# Nanobody variants against a Saccharibacteria cysteine methyltransferase

The target is a cysteine methyltransferase from unclassified Candidatus Saccharibacteria, possibly one domain of it: MPNADFRVRVEKIISQLPADKVTTYGDVAALAGSAYASRVVGGIAHYGNPELPWHRLVNRRGGLAVGFPGGPDVQRQLLLQDGIQCIDNKVVNFEDLRWHPNFL

The starting nanobody, numbered sequentially along its chain, is: QVQLVEYGGGSVQAGGYLRLSCVASGSISSMLFLGWYRQAPGKERELVASITKKGRINYADSVKGRFTISRDNAKNTVYLQMNSLKPEDTAVYYCAALGYGGPLSIYWGQGTQVTVSS

Co-folded model of the target and the binder:
């Protein structure tokens, strides 16, 4: 299990997510130093800093969370509010909108 | 710890109207998402109307043009105006709010029954 420092690193990474980009659970887990901990990233999104854009976390294929609170339509509408279109519960142009931070 | 309470349910004849209110125990202005859901017996709960923090509104196709969501942040209240009601609108209606207690936490009201008779 990743330690408490992992949560801090995850929240730091999410705080740097540009307003027009999405990221994945796996990308965040890898950037935070534990590439195998993508499910833990999802859990942190439930209990983490509410000011952070957790709704812009998607799976590795650009898919919305089936278990998003209130349903995937909630996530879709929050993404649409950010100007990010979805079709069939997947981000349109996902690879173009996928964040590739350069602080490595 | 947000409590949501729905008011305004009842029985009406088809073609009638009802206005639902959802009163929150805390501020709704910071909520990422406010929505009205409904659940008919034996069916899954469905989202029928929503408003996001920045004011984007969405409706299910089945209620477009008939239902209107609005909010009054000063009163911590979300409304659903339901016009031209059909028997298919019969359900328990639930208010929901996302953003209290955690970024992906959602709070539900207890529900209010709407019954539309032909």
């Amino acid at each position: 299990m990743p330690n408490a420092d992992f949560r801090v690193r995850v929240e730091k990474i999410i705080s740097q997510l540009p307003a027009d980009k999405v990221t994945t659970y796996g990308d965040v887990a890898a950037l935070a130093g534990s590439a195998y901990a993508s499910r833990v990233v999802g859990g942190i999104a439930h209990y983490g800093n509410p000011e952070l854009p957790w709704h812009r976390l998607v799976n590795r294929r650009g898919g919305l969370a089936v278990g998003f609170p209130g349903g995937p339509d909630v996530q879709r509408q929050l993404l649409l509010q950010d100007g990010i279109q979805c079709i069939d519960n997947k981000v349109v142009n996902f690879e173009d909108l996928r964040w590739h931070p350069n602080f490595l | 710890q947000v409590q949501l309470v729905e008011y305004g349910g009842g029985s009406v004849q088809a073609g009638g109207y009802l206005r639902l209110s959802c009163v929150a125990s805390g501020s709704i202005s910071s909520m990422l998402f406010l929505g009205w859901y409904r659940q008919a017996p034996g069916k899954e709960r469905e989202l029928v109307a929503s408003i996001t923090k920045k004011g984007r509104i969405n409706y299910a196709d089945s209620v477009k043009g008939r239902f209107t969501i609005s909010r009054d942040n000063a009163k911590n209240t979300v409304y659903l105006q339901m016009n031209s009601l059909k028997p298919e609108d019969t359900a328990v209606y639930y208010c929901a709010a996302l953003g209290y207690g955690g970024p992906l936490s959602i709070y539900w009201g207890q529900g209010t029954q709407v019954t539309v008779s032909s």

All structures and binding changes described here are computational predictions, not experimental observations.

1. The first variant combines p.Asn58Glu in CDR2 with p.Ser105Val in CDR3. In the starting design, our initial parent, Asn58 lies against target Gln77, while Ser105 only grazes target His46 and Pro69. The variant is far inferior by the score and is dropped. It has no reliable pose, so we cannot tell whether the new charge or the branched side chain is responsible.

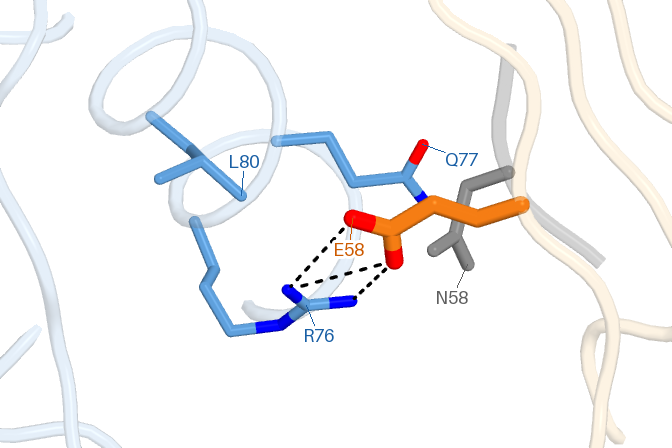
Mutation p.Asn58Glu near target Arg76, Gln77 and Leu80, with the old side chain gray, the new one orange and target residues blue. Throughout, dashed lines are the polar contacts of just the one model drawn; the text counts only contacts that most of the models share.

2. Next come p.Phe33Leu in CDR1 and p.Leu104Phe in CDR3. Phe33 rests on target Val74 and Gln77, and Leu104 on target Ala45, His46, Phe68 and Pro69. By the score, this pair is much inferior to the parent, and the binder cannot be placed with confidence. Both positions stay hydrophobic, which suggests that shape matters at one or both.

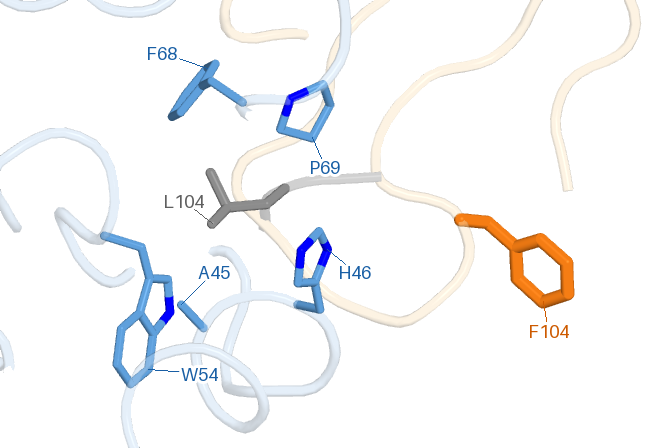
Mutation p.Leu104Phe, overlaid on the parent's pose, with target Ala45, His46, Trp54, Phe68 and Pro69.

3. With p.Arg56His and p.Ile106Thr, we change a CDR2 residue touching target Leu80 and a CDR3 residue touching target Pro69. The result is inferior by the score. His56 still meets the leucine, and Thr106 trades its proline contact for a hydrogen bond to the backbone of target Gly70. Binder Pro103 loses target Pro50 and Trp54, and binder Leu104 loses target Ala45. The new bond apparently does not make up for looser CDR3 packing.

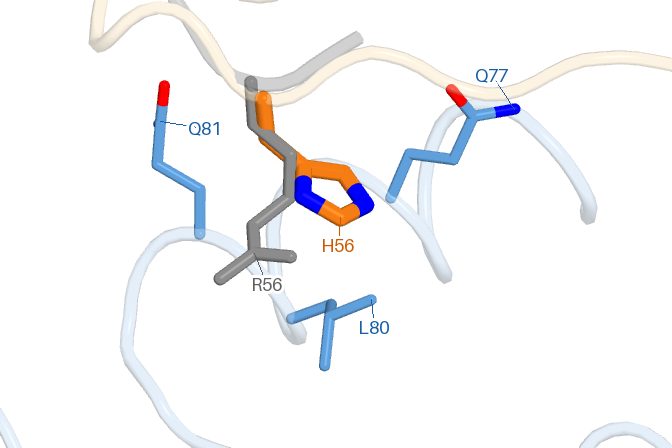
Mutation p.Arg56His beside target Gln77, Leu80 and Gln81.

4. This variant carries p.Phe33Asn and p.Gly102Ser. The first removes the ring from target Val74 and Gln77; the second alters a CDR3 glycine that brushes target His46, Gly48 and Pro50. It proves far inferior by the score, with no dependable pose. A small amide is probably a poor partner for valine, though the loop may also need the glycine's flexibility.

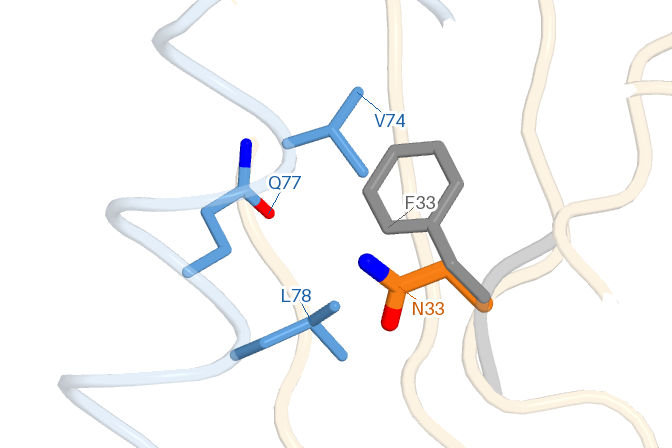
Mutation p.Phe33Asn, overlaid on the parent's pose, with target Val74, Gln77 and Leu78.

5. Here p.Phe33Asn is paired with p.Ser50Gln in CDR2. Both original residues engage target Gln77, Phe33 by packing and Ser50 through a hydrogen bond. The score again marks the variant as greatly inferior, and its placement is uncertain. The shared asparagine is the natural suspect, but a longer side chain at binder position 50 could also crowd the site.

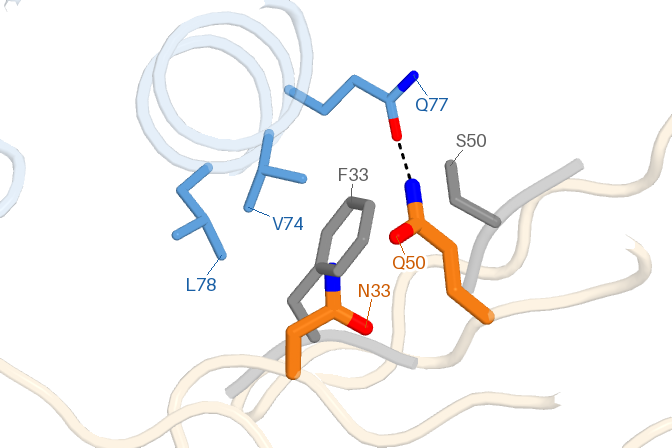
Mutations p.Phe33Asn and p.Ser50Gln with target Val74, Gln77 and Leu78.

6. We now have p.Lys53Arg in CDR2 and p.Pro103Phe in CDR3. Lys53 hardly reaches target Gln81, whereas Pro103 sits against target Gly48, Asn49, Pro50 and Trp54. This variant is superior by the score and becomes the parent. Arg53 forms a salt bridge with target Glu51, and Phe103 lies on target Tyr47. The interface shifts: binder Leu32 and Leu104 pick up target Pro50, and Leu104 makes a backbone hydrogen bond with target Gly48 while leaving target Ala45. The bond from binder Ser50 to target Gln77 also goes. The charge pair and the aromatic contact are both plausible gains, but they arrive together.

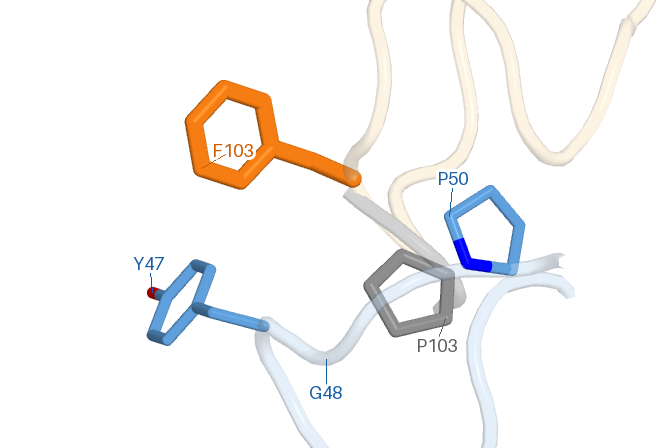
Mutation p.Pro103Phe, with the old binder overlaid on the new pose, beside target Tyr47, Gly48 and Pro50.

7. The mutations are p.Lys54Arg in CDR2 and p.Ile106Leu. Lys54 contacts target Gln81 and hydrogen bonds to it through its own backbone; Ile106 covers target Pro69 and Gly70. By the score the variant is inferior, so neither is kept. Arg54 preserves the lysine's contacts and adds a salt bridge to target Asp82, but Leu106 slips off the proline. Hydrogen bonds from binder Tyr37 and Leu104 to the target backbone disappear, although binder Tyr100 gains one. An exposed salt bridge may be worth too little to offset the losses.

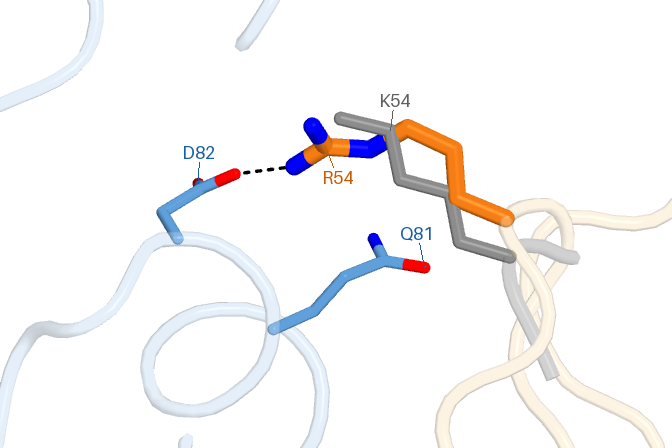
Mutation p.Lys54Arg next to target Gln81 and Asp82.

8. In this variant p.Phe33Trp enlarges the ring on target Val74 and Gln77, and p.Ile106Leu moves the branch point of the side chain on target Pro69 and Gly70. It comes out inferior by the score. Both positions keep their partners, and Trp33 and binder Ser50 gain hydrogen bonds to target Gln77. However, binder Asn58 leaves that glutamine, and binder Tyr37 again loses its bond to target Gly70. Leu106, shared with the previous variant, could be the cause, as could the bulkier ring.

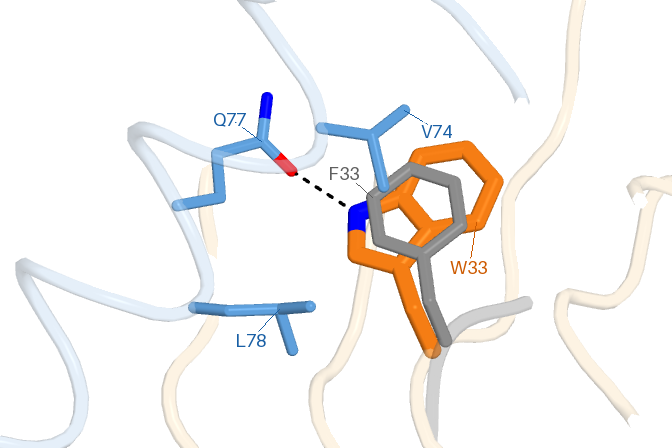
Mutation p.Phe33Trp against target Val74, Gln77 and Leu78.

9. Two side chains shrink with p.Thr52Ala and p.Ile106Val. Thr52, in CDR2, touches and hydrogen bonds to target Gln81, while Ile106 lies over target Pro69 and Gly70. The variant is inferior by a wide margin in the score, and no convincing pose emerges. Alanine cannot make the hydroxyl's bond and valine has less reach, so the binder may be losing its hold in two places.

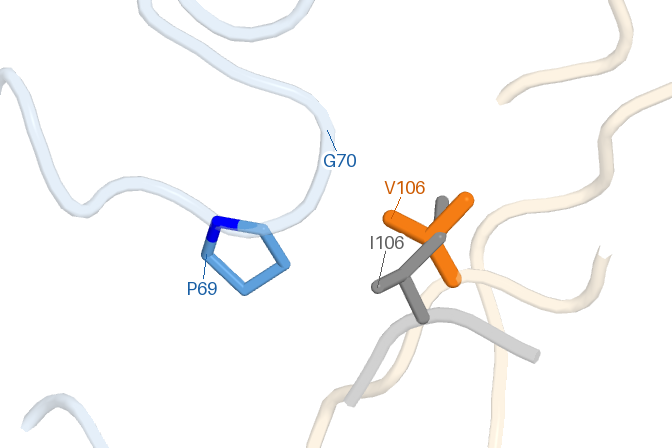
Mutation p.Ile106Val near target Pro69 and Gly70.

10. Next are p.Arg56Phe and p.Gly101Asp. Arg56 lies along target Leu80 and Gln81, and Gly101, in CDR3, has no persistent target contact. The score finds this variant far superior, and both mutations pass into the new parent. Phe56 covers the same two helix residues, and Asp101 still makes no stable contact. Binder Leu47 and Asn58 gain packing and a hydrogen bond, respectively, with target Gln77, and binder Thr52 reaches target Leu78, though binder Tyr37 and Lys54 lose hydrogen bonds. A nonpolar ring probably suits the target's leucine better than a charged side chain, but an indirect effect of Asp101 cannot be excluded.

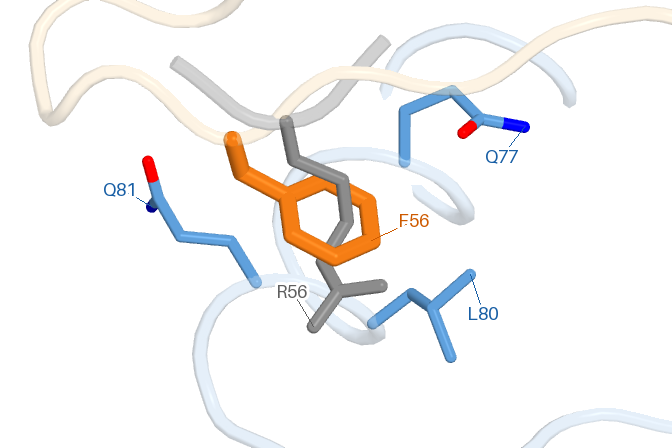
Mutation p.Arg56Phe beside target Gln77, Leu80 and Gln81.

11. Here p.Phe33Tyr adds a hydroxyl to the ring on target Val74 and Gln77, and p.Ser105Gly removes a side chain at a position that just skims target Pro69. Relative to the parent, the variant is inferior by the score. Both positions keep their contacts, and only the packing of binder Leu47 on target Gln77 is lost. The contacts explain little; an awkward hydroxyl or a floppier loop might each contribute.

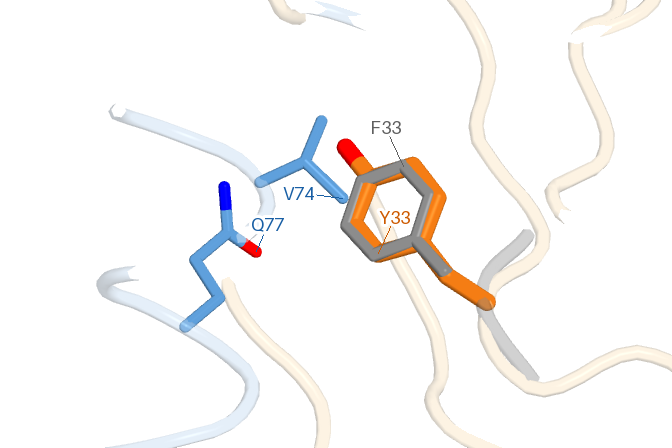
Mutation p.Phe33Tyr with target Val74 and Gln77.

12. This variant joins p.Phe33Asn to p.Lys54Tyr, replacing the ring on target Val74 and Gln77 and the lysine against target Gln81. It is far inferior by the score and lacks a trustworthy pose. Asn33 has now fared this way with different companion mutations, which points toward the missing ring and leaves Tyr54 hard to judge.

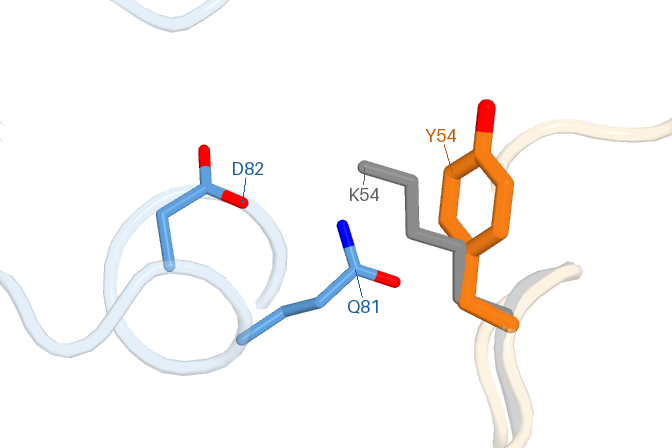
Mutation p.Lys54Tyr, overlaid on the parent's pose, near target Gln81 and Asp82.

13. With p.Phe56Gln and p.Tyr100Asp, polar side chains replace two rings. Phe56 covers target Leu80 and Gln81; Tyr100, in CDR3, rests on target Tyr47 and Pro50 and hydrogen bonds to the Tyr47 backbone. By the score, the result is much inferior, and the binding mode is unresolved. Lost aromatic packing is the likely reason, and the aspartate may also be unwelcome near target Glu51.

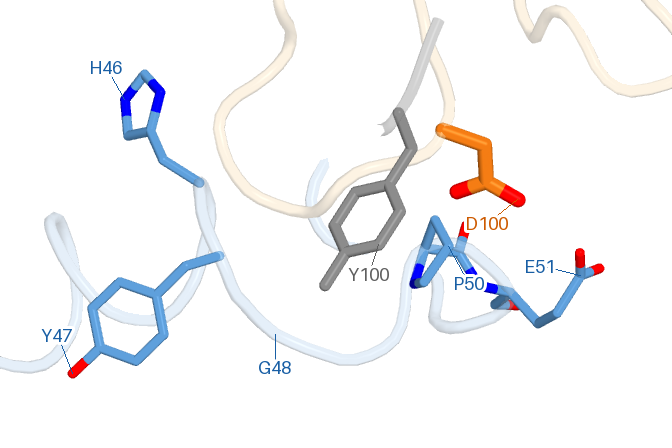
Mutation p.Tyr100Asp, overlaid on the parent's pose, with target His46, Tyr47, Gly48, Pro50 and Glu51.

14. Mutations p.Phe56Arg and p.Phe103Pro restore two starting residues. In the parent, Phe56 contacts target Leu80 and Gln81, and Phe103 contacts target His46 and Tyr47. The reversion is far inferior by the score. The restored residues touch the same partners, while binder Tyr100 moves its hydrogen bond from the backbone of target Tyr47 to that of Ala45. Since binder Arg53 and Asp101 remain, at least one phenylalanine matters, presumably because a broad ring packs better on those partners.

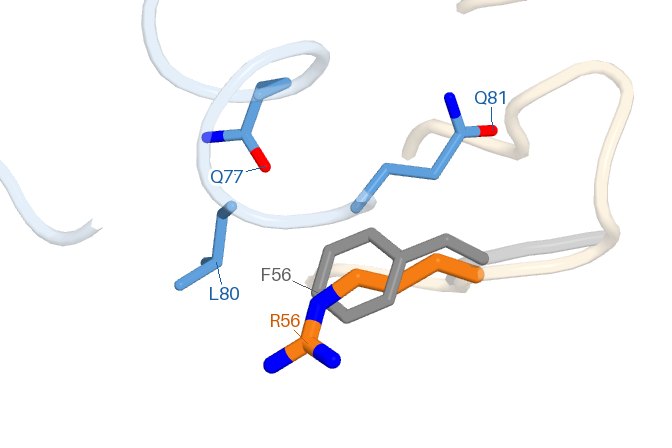
Mutation p.Phe56Arg alongside target Gln77, Leu80 and Gln81.

15. Two arginines enter CDR3 through p.Leu98Arg and p.Tyr100Arg. Leu98 leans on target Pro69, and Tyr100 on target Tyr47 and Pro50. The score rates the variant as greatly inferior, and the model finds no secure placement. These proline and tyrosine surfaces probably offer little compensation for burying positive charge.

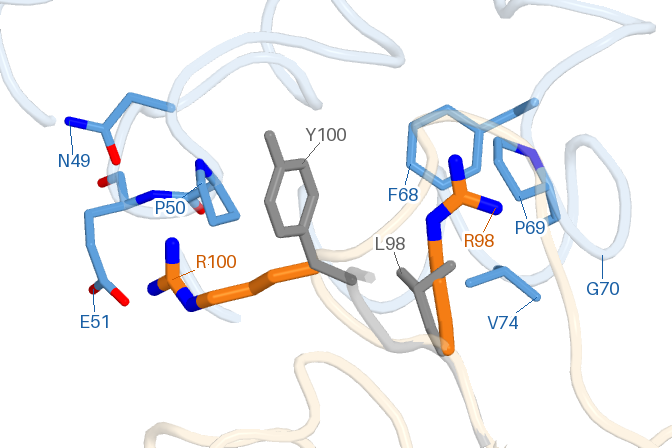
Mutations p.Leu98Arg and p.Tyr100Arg, overlaid on the parent's pose, with target Asn49, Pro50, Glu51, Phe68, Pro69, Gly70 and Val74.

16. In this variant p.Tyr100Pro removes the ring and hydroxyl at target Tyr47 and Pro50, while p.Ile106Arg replaces the aliphatic cover on target Pro69 and Gly70. It is far inferior by the score, again without a credible pose. Proline may distort CDR3, and arginine seems ill suited to a nonpolar patch. Every replacement of binder Tyr100 has ended this way, although each came with another mutation.

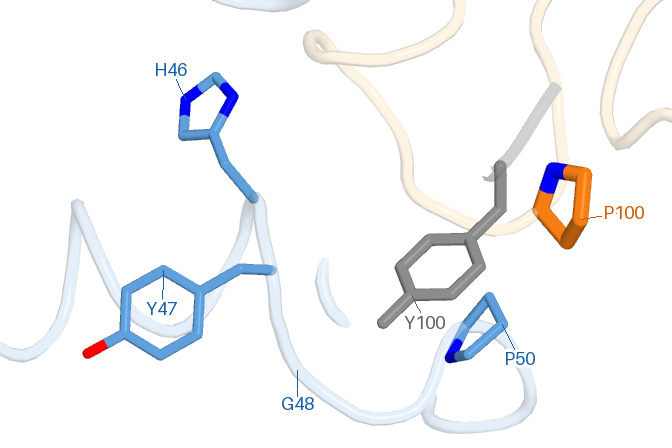
Mutation p.Tyr100Pro, overlaid on the parent's pose, with target His46, Tyr47, Gly48 and Pro50.

17. Neighbouring CDR1 residues change with p.Leu32Trp and p.Phe33Leu. Leu32 makes only glancing contact with target Pro50 and Leu78, while Phe33 sits on target Val74 and Gln77. The parent stays, as this variant is much inferior by the score. Trp32 packs against the proline, but Leu33 no longer reaches the valine. Binder Thr52 loses target Leu78, and binder Asn58 and Tyr100 lose their hydrogen bonds. The rearranged bulk appears to unsettle both CDR2 and CDR3.

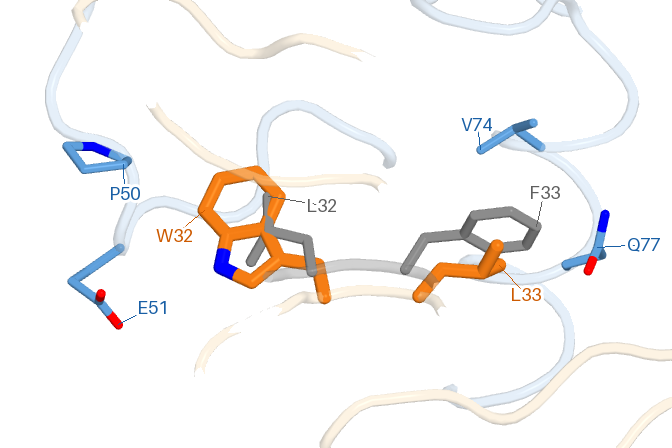
Mutations p.Phe33Leu and p.Leu32Trp with target Pro50, Glu51, Val74 and Gln77.

The best design overall is variant 10, carrying p.Lys53Arg, p.Arg56Phe, p.Gly101Asp and p.Pro103Phe. It is far superior to the start by the score, and its interface is predicted with confidence. Its sequence is: QVQLVEYGGGSVQAGGYLRLSCVASGSISSMLFLGWYRQAPGKERELVASITRKGFINYADSVKGRFTISRDNAKNTVYLQMNSLKPEDTAVYYCAALGYDGFLSIYWGQGTQVTVSS

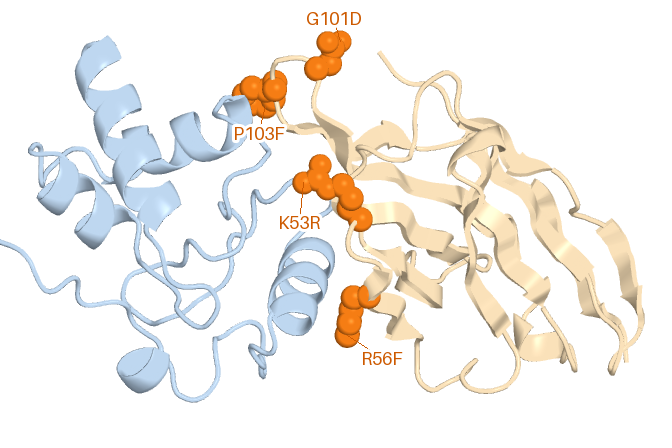
The final complex, with the target pale blue, the binder pale orange and the side chains that differ from the start as orange spheres.

Along the target helix bearing Val74, Gln77, Leu80 and Gln81, the predictions favor aromatic cover with a few polar anchors. That means phenylalanine at binder positions 33 and 56, with binder Thr52 and Asn58 hydrogen bonding to the glutamines. Around target His46, Tyr47 and Pro50, they favor binder Tyr100 and Phe103, with binder Arg53 reaching target Glu51. Target Pro69 is best matched by the aliphatic binder residues Leu98, Leu104 and Ile106.

The predictions disfavor losing the ring at binder position 33 or 100, and even tyrosine or tryptophan at 33 brings no gain in the combinations tried. They also argue against charged or small polar side chains on the nonpolar patches, and against trading established contacts for an extra hydrogen bond or salt bridge. Because every variant carries two mutations, these preferences are inferred from patterns and are firmest where several variants agree.